Reshaping a nanobody against L-dopachrome isomerase

The target is L-dopachrome isomerase from Unionidae, possibly a single domain of it.

Target: MTLTHVTVVLRTNVPPESIQKEFLSKMTTFISNLFGAETGNVVVELHTNIQMMRAGSTSPMINMNVHHNSDKVGTAKVELAGSIAQFLSREISMPFDRTQVLFFDTRKCS

Starting nanobody, numbered sequentially: QVQLQESGGGLVQPGGSLRLSCAASGTDIDDYGMGWYRQAPGKERELVASIFFLDYTLYAESVEGRFTISRDNVKNTLYLQMNSLKPEDTAMYYCRDFLSLSWGQGTQVTVSS

Here is the predicted structure of the unmutated complex.
Amino acid sequence: MTLTHVTVVLRTNVPPESIQKEFLSKMTTFISNLFGAETGNVVVELHTNIQMMRAGSTSPMINMNVHHNSDKVGTAKVELAGSIAQFLSREISMPFDRTQVLFFDTRKCS
Amino acid sequence: QVQLQESGGGLVQPGGSLRLSCAASGTDIDDYGMGWYRQAPGKERELVASIFFLDYTLYAESVEGRFTISRDNVKNTLYLQMNSLKPEDTAMYYCRDFLSLSWGQGTQVTVSS
Repeated sequence: MTLTHVTVVLRTNVPPESIQKEFLSKMTTFISNLFGAETGNVVVELHTNIQMMRAGSTSPMINMNVHHNSDKVGTAKVELAGSIAQFLSREISMPFDRTQVLFFDTRKCS
Repeated sequence: QVQLQESGGGLVQPGGSLRLSCAASGTDIDDYGMGWYRQAPGKERELVASIFFLDYTLYAESVEGRFTISRDNVKNTLYLQMNSLKPEDTAMYYCRDFLSLSWGQGTQVTVSS
């Protein structure tokens, strides 16, 4: 059984002032619980003030890439992406429908 | 420990209505989202409806306009209102918690004339 590792990379057009200073630790705990990973195996990388547009709008948005070695993702992508979007909506007021989450299984290198 | 108990299934005529309930314990149904799934004989389970923070809801195309997902956070209970039922809606219906990915035992819905 390989230990679960998760690296999340978030890119958003909101300024850093809109994001609480505890966000990195809260996201770490959330991802740890969601994937069953030790917090020491979770990496959170946040990029703010990115020039972004979706559907012709520069309203607040976020793109999140989840790099993982977890079997949990399999057929549960919609469920996990929804849970992540719910967390972002709750914690930083990110609109649910302007959050994109993509999953990348690190065991499937090419 | 997450426990989910579905109820409300039964036999109905085409065009009828049913309301399914899912009583949850061991999780707050508002924290990570929840969904209803169905599995017809010989088919894989498919997501029918999901609900998230601020009652953001998503539906499968085949049920949109006919089914409504909702929740009562005080009772920690998820609902699926099914209207204009068709024989194609015949299936075992399951609720699922999106944190644990746990399943309930299911409740049978049968639509036949």

Nothing here is measured; every structure and outcome is a computed prediction.

The first design is D31Y/F52T. The nanobody's Asp31 forms a salt bridge with the target's Arg90, while its Phe52 rests against target Gly82 and Phe96. What does this do to target engagement?

Prediction: much weaker engagement, with no reliable binding pose. Losing the charge pair, the ring or both could be responsible.

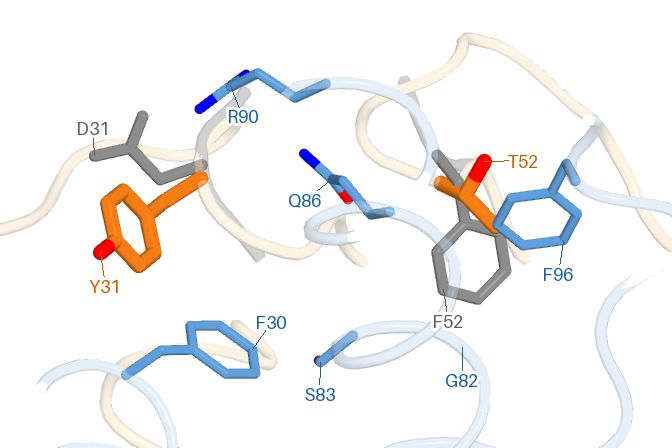
D31Y/F52T overlaid on the earlier pose near Gly82, Arg90 and Phe96, with old side chains gray, new ones orange and target residues blue. Only one of the repeated predictions is pictured each time, with dashes for its possible hydrogen bonds; the description keeps to bonds found in a majority of the models.

Next is Y56K/F98N. Tyr56 in CDR2 touches the target's Phe96, and Phe98 in CDR3 lies against its Glu79. Does affinity rise or fall?

Prediction: it falls sharply, and the model cannot settle on a complex. Flexible or small polar side chains may be poor substitutes for these broad rings.

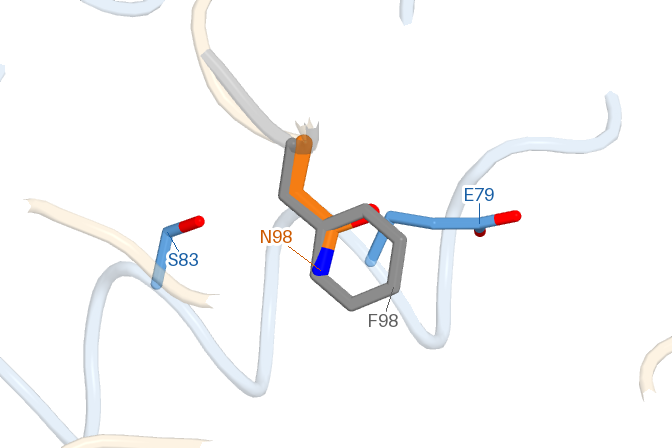
F98N overlaid on the earlier pose, beside target Glu79 and Ser83.

Y32S/F52Y changes Tyr32, which contacts the target's Phe30, Leu34 and Ser83, along with Phe52. Would the grip loosen?

Prediction: no, it tightens, making this the best design so far. Ser32 only grazes target Gln86, while Tyr52 keeps the old ring's partners. The nanobody's Phe98 gains a backbone hydrogen bond to target Ser83, though its residues 31 and 33 lose theirs to Gln86. The loops may settle better, but the contacts do not clearly explain the gain.

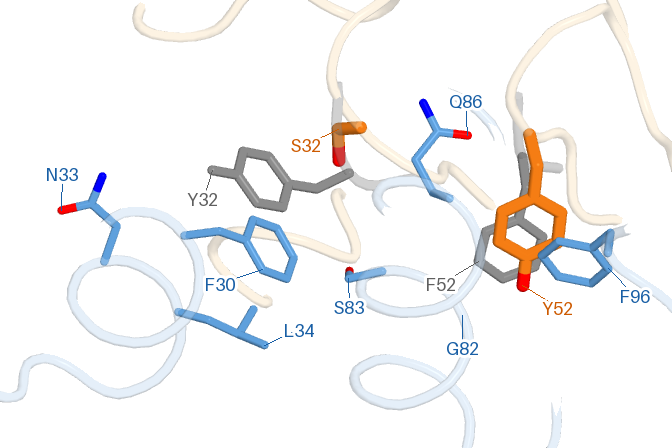
Y32S/F52Y with target Phe30, Leu34, Gly82, Ser83 and Phe96.

From this new base, S32F/F53L replaces the lightly engaged Ser32 and also Phe53, which covers the target's Ser89 and Arg90. Is affinity enhanced?

Prediction: no, it is greatly diminished, and the pose becomes uncertain. Leucine may cover that helix less well, or renewed bulk at 32 may interfere.

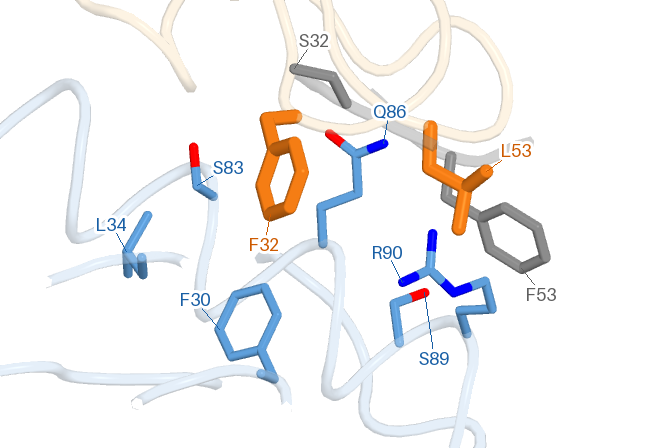
S32F/F53L near target Phe30, Ser83, Ser89 and Arg90.

Y52E/F98R puts charges in place of the rings touching the target's Gly82, Phe96 and Glu79. How does engagement respond?

Prediction: it weakens greatly, leaving no dependable pose. Arginine might seem a natural partner for Glu79, but burying new charges is costly, particularly a glutamate against a nonpolar patch.

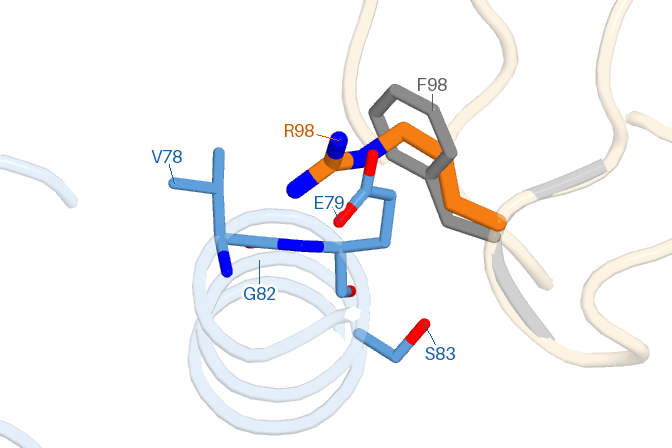
F98R overlaid on the earlier pose, near target Glu79 and Ser83.

D31E/Y56V lengthens the acid paired with the target's Arg90 and shrinks the residue on its Phe96. Is affinity gained or lost?

Prediction: it is lost. Val56 still reaches Phe96, but Glu31 merely brushes Gln86 and Arg90, without a salt bridge. The right charge may not suffice at the wrong length.

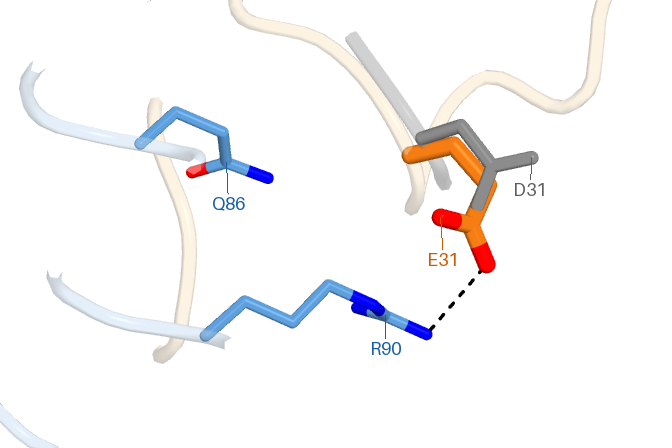
D31E beside target Gln86 and Arg90.

Y52W/R96K enlarges the ring over the target's Gly82 and Phe96 and replaces the nanobody's Arg96, which is salt-bridged to target Glu79. Would the grip slacken?

Prediction: yes. Lys96 keeps the bridge and Trp52 additionally reaches target Ser83 and Gln86, but the nanobody's Asp30 loses its backbone hydrogen bond to Gln86. The larger ring may nudge CDR1 aside.

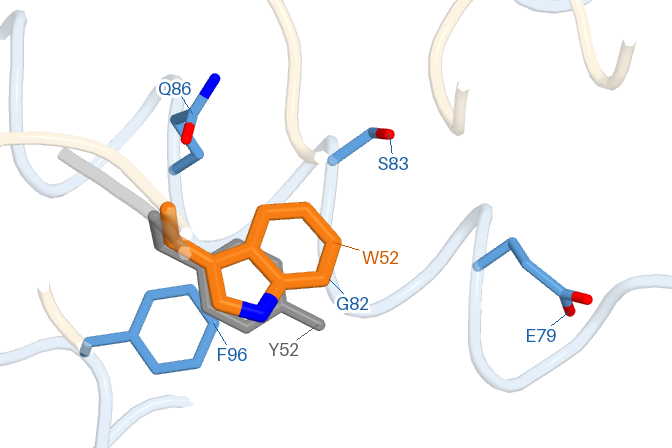
Y52W among target Gly82, Ser83, Gln86 and Phe96.

Y52M/R96H revisits the same ring and the same bridge to the target's Glu79. Does affinity improve?

Prediction: no, it drops steeply, with no trustworthy placement. Methionine lacks a flat aromatic face, and histidine, shorter and mostly neutral, is unlikely to sustain the bridge.

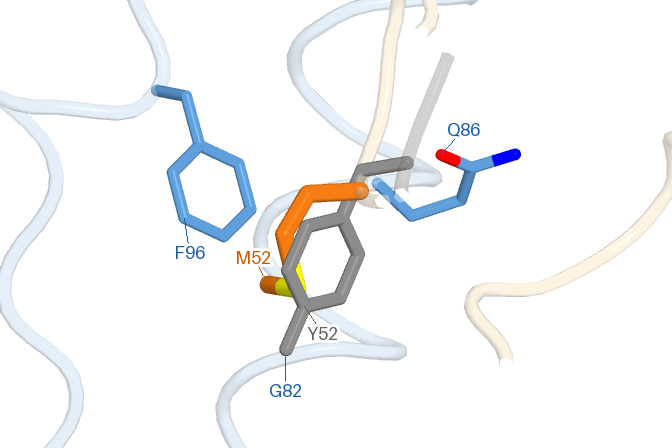
Y52M overlaid on the earlier pose, near target Gly82 and Phe96.

D31Q/F98Y neutralizes the partner of the target's Arg90 and adds a hydroxyl to the ring against its Glu79. What happens to engagement?

Prediction: it becomes much weaker, and the binding mode is unresolved. Glutamine cannot form a salt bridge, although the hydroxyl could also be unwelcome.

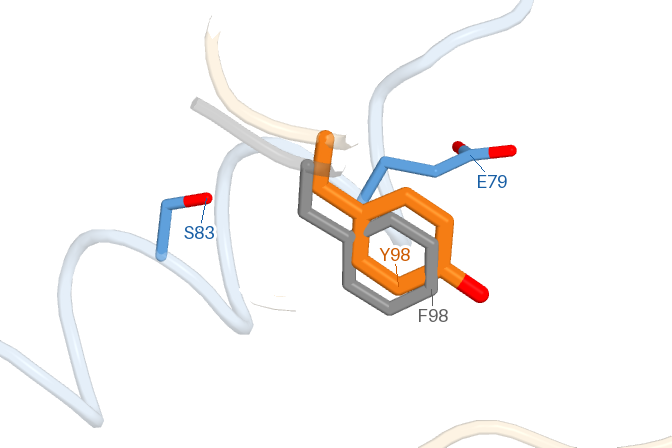
F98Y beside target Glu79 and Ser83.

Y52F/R96Q restores the original ring over the target's Gly82 and Phe96 and removes the charge facing its Glu79. Does affinity go up or down?

Prediction: far down, without a credible pose. Phe52 is compatible with docking in the starting design, so suspicion falls mainly on the missing positive charge.

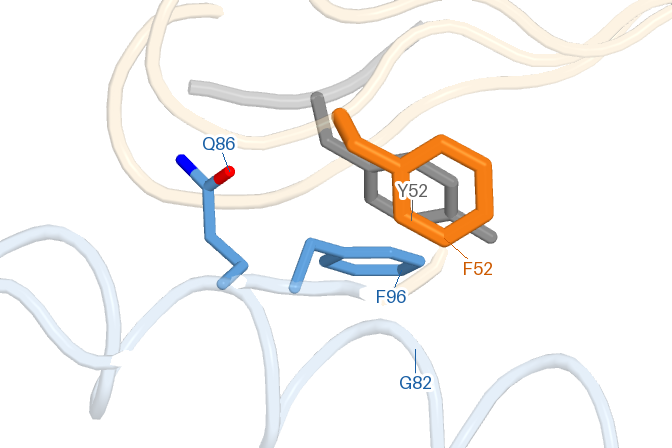
Y52F overlaid on the earlier pose, near target Gly82 and Phe96.

Y52W/L58N changes that ring again, together with Leu58, which only skims the target's Phe96. Would the hold weaken?

Prediction: yes. Asn58 makes no lasting contact, and Trp52 again extends to target Gln86 while the nanobody's Asp30 loses its hydrogen bond there. The repetition suggests tryptophan is oversized here, though it is never tested alone.

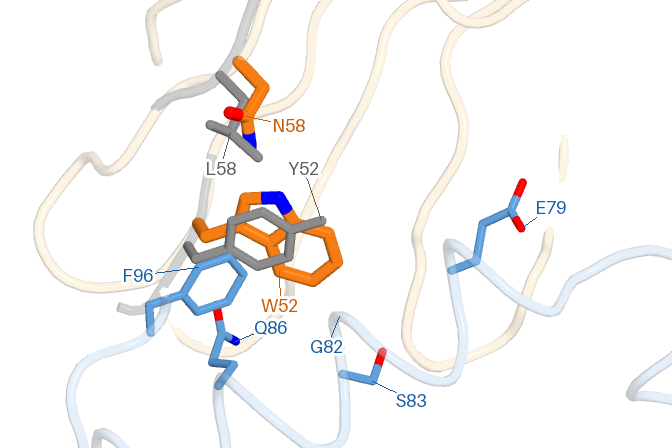
Y52W/L58N near target Gly82, Gln86 and Phe96.

F53W/L99F enlarges both Phe53, on the target's Ser89 and Arg90, and Leu99, which now touches its Phe30. Is affinity enhanced?

Prediction: yes, greatly, and this becomes the best design so far. Trp53 keeps the same partners. Phe99 spreads across target Phe30, Asn33 and Leu34, with backbone hydrogen bonds to Lys72 and Ser83. Filling this largely hydrophobic patch plausibly helps, though tryptophan may share the credit.

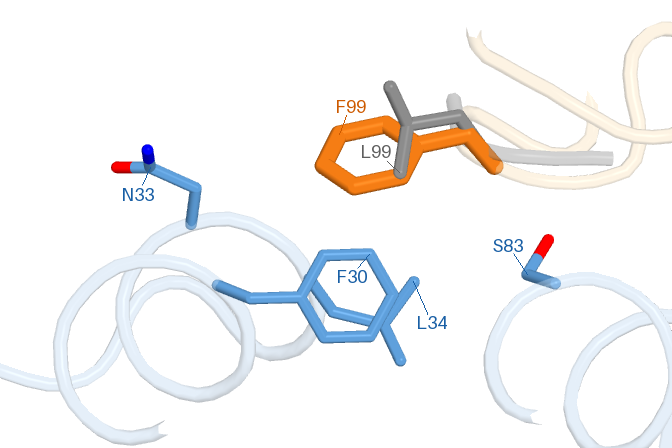
L99F against target Phe30, Asn33, Leu34 and Ser83.

Building on that, D31N/F98Y alters the acid bridging to the target's Arg90 and the ring on its Glu79. What follows for engagement?

Prediction: it is much weaker. Tyr98 retains the old contacts, whereas Asn31 trades the salt bridge for a backbone hydrogen bond to target Gln86. Because asparagine nearly matches aspartate in shape, charge is the likelier cause.

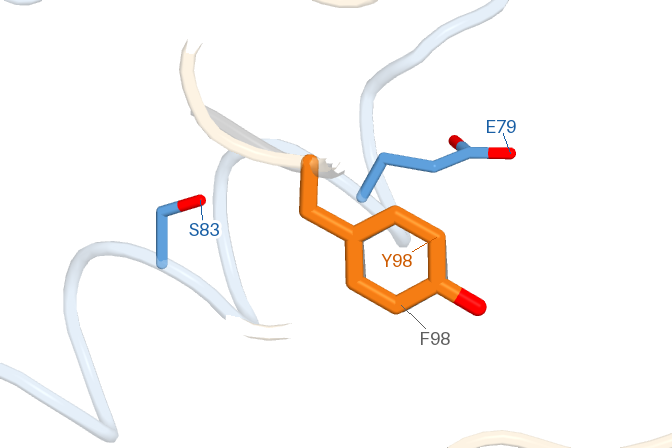
F98Y with target Glu79 and Ser83.

F99Y/S100Y adds a hydroxyl to the ring on the target's Phe30, Asn33 and Leu34, and enlarges Ser100, which brushes its Lys72. Is affinity gained or lost?

Prediction: it is lost. Tyr99 keeps the same contacts, and Tyr100 finds no stable partner. The contacts explain little, though a hydroxyl may be costly on that greasy patch.

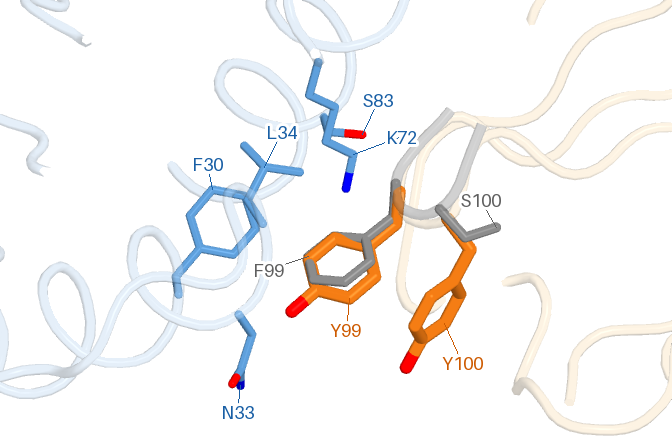
F99Y/S100Y near target Phe30, Asn33, Leu34 and Lys72.

D30E/W53I changes Asp30, which has a backbone hydrogen bond to the target's Gln86, and Trp53, which lies over its Ser89 and Arg90. Would the grip loosen?

Prediction: yes. Glu30 loses that bond, and Ile53 touches Gln86 and Arg90 but misses Ser89. A branched side chain probably covers this helix less fully than a ring.

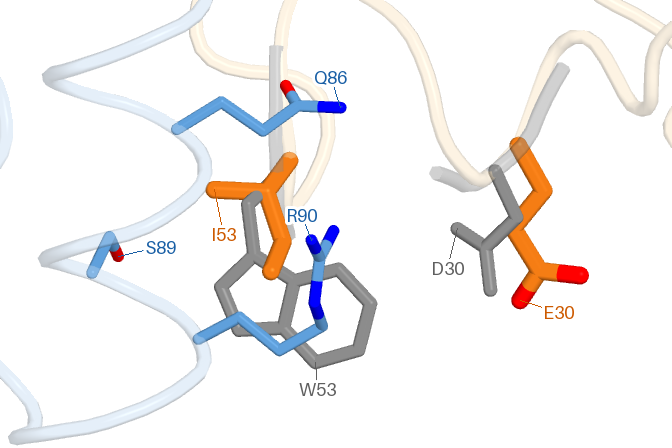
D30E/W53I beside target Gln86, Ser89 and Arg90.

S32Y/W53Y restores tyrosine where serine grazes the target's Gln86 and puts a smaller ring on its Ser89 and Arg90. Does affinity increase?

Prediction: no, it diminishes. Tyr53 keeps those partners, and Tyr32 regains target Phe30 and Ser83, but the nanobody's Phe99 loses Phe30. The rings at 32 and 99 may compete for one patch.

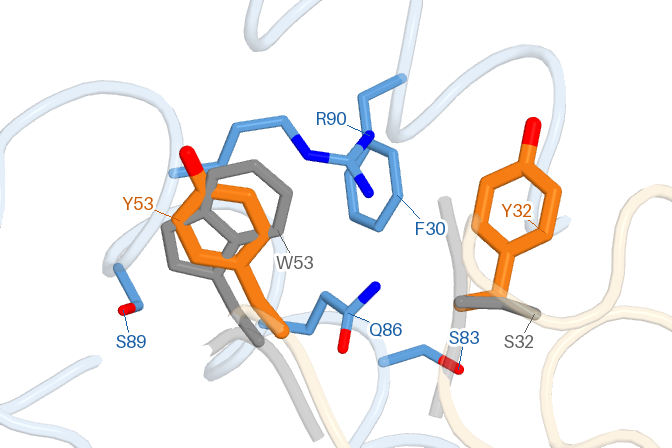
S32Y/W53Y near target Phe30, Ser83, Ser89 and Arg90.

D31G/L101S removes the acid facing the target's Arg90 and shrinks Leu101, which nestles among its Lys72, Ala76, Glu79 and Leu80. How does engagement change?

Prediction: it weakens severely, and no convincing pose emerges. Losing either the salt bridge or the hydrophobic anchor could explain this.

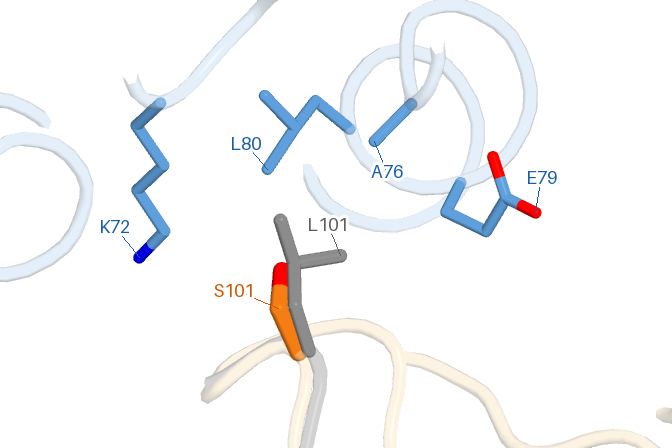
L101S overlaid on the earlier pose, among target Lys72, Ala76, Glu79 and Leu80.

The best design overall carries Y32S/F52Y/F53W/L99F. It is predicted to bind far better than the starting nanobody, with moderate confidence in the modelled interface.

Final sequence: QVQLQESGGGLVQPGGSLRLSCAASGTDIDDSGMGWYRQAPGKERELVASIYWLDYTLYAESVEGRFTISRDNVKNTLYLQMNSLKPEDTAMYYCRDFFSLSWGQGTQVTVSS

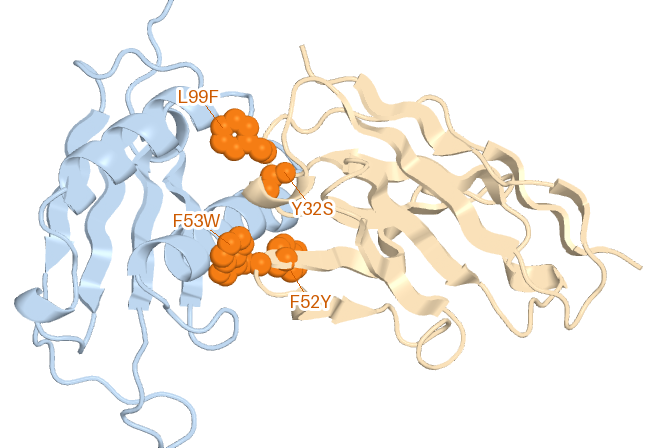
The final complex, with the target pale blue, the nanobody pale orange and the changed side chains as orange spheres.

The predictions favor a binder that lines the target's helix from Glu79 to Arg90 with aromatic rings and meets each end with an opposite charge. Binder Asp31 pairs with target Arg90, and binder Arg96 with target Glu79, which framework Tyr37 also hydrogen-bonds. Binder Asp30 supplies a backbone hydrogen bond to target Gln86.

The favored rings are Tyr52 over target Gly82 and Phe96, Tyr56 on that same Phe96, Trp53 over Ser89 and Arg90, Phe98 against Glu79, and Phe99 on the Phe30 and Leu34 patch. Binder Leu101 provides a hydrophobic anchor near target Ala76 and Leu80, while a small residue at binder position 32 appears to leave room for Phe99.

The predictions argue against neutralizing either salt bridge, lengthening Asp31, swapping rings for nonaromatic side chains, placing tryptophan at 52 or adding hydroxyls at 98 and 99. Since every replacement comes paired with another, these preferences for single positions remain inferences.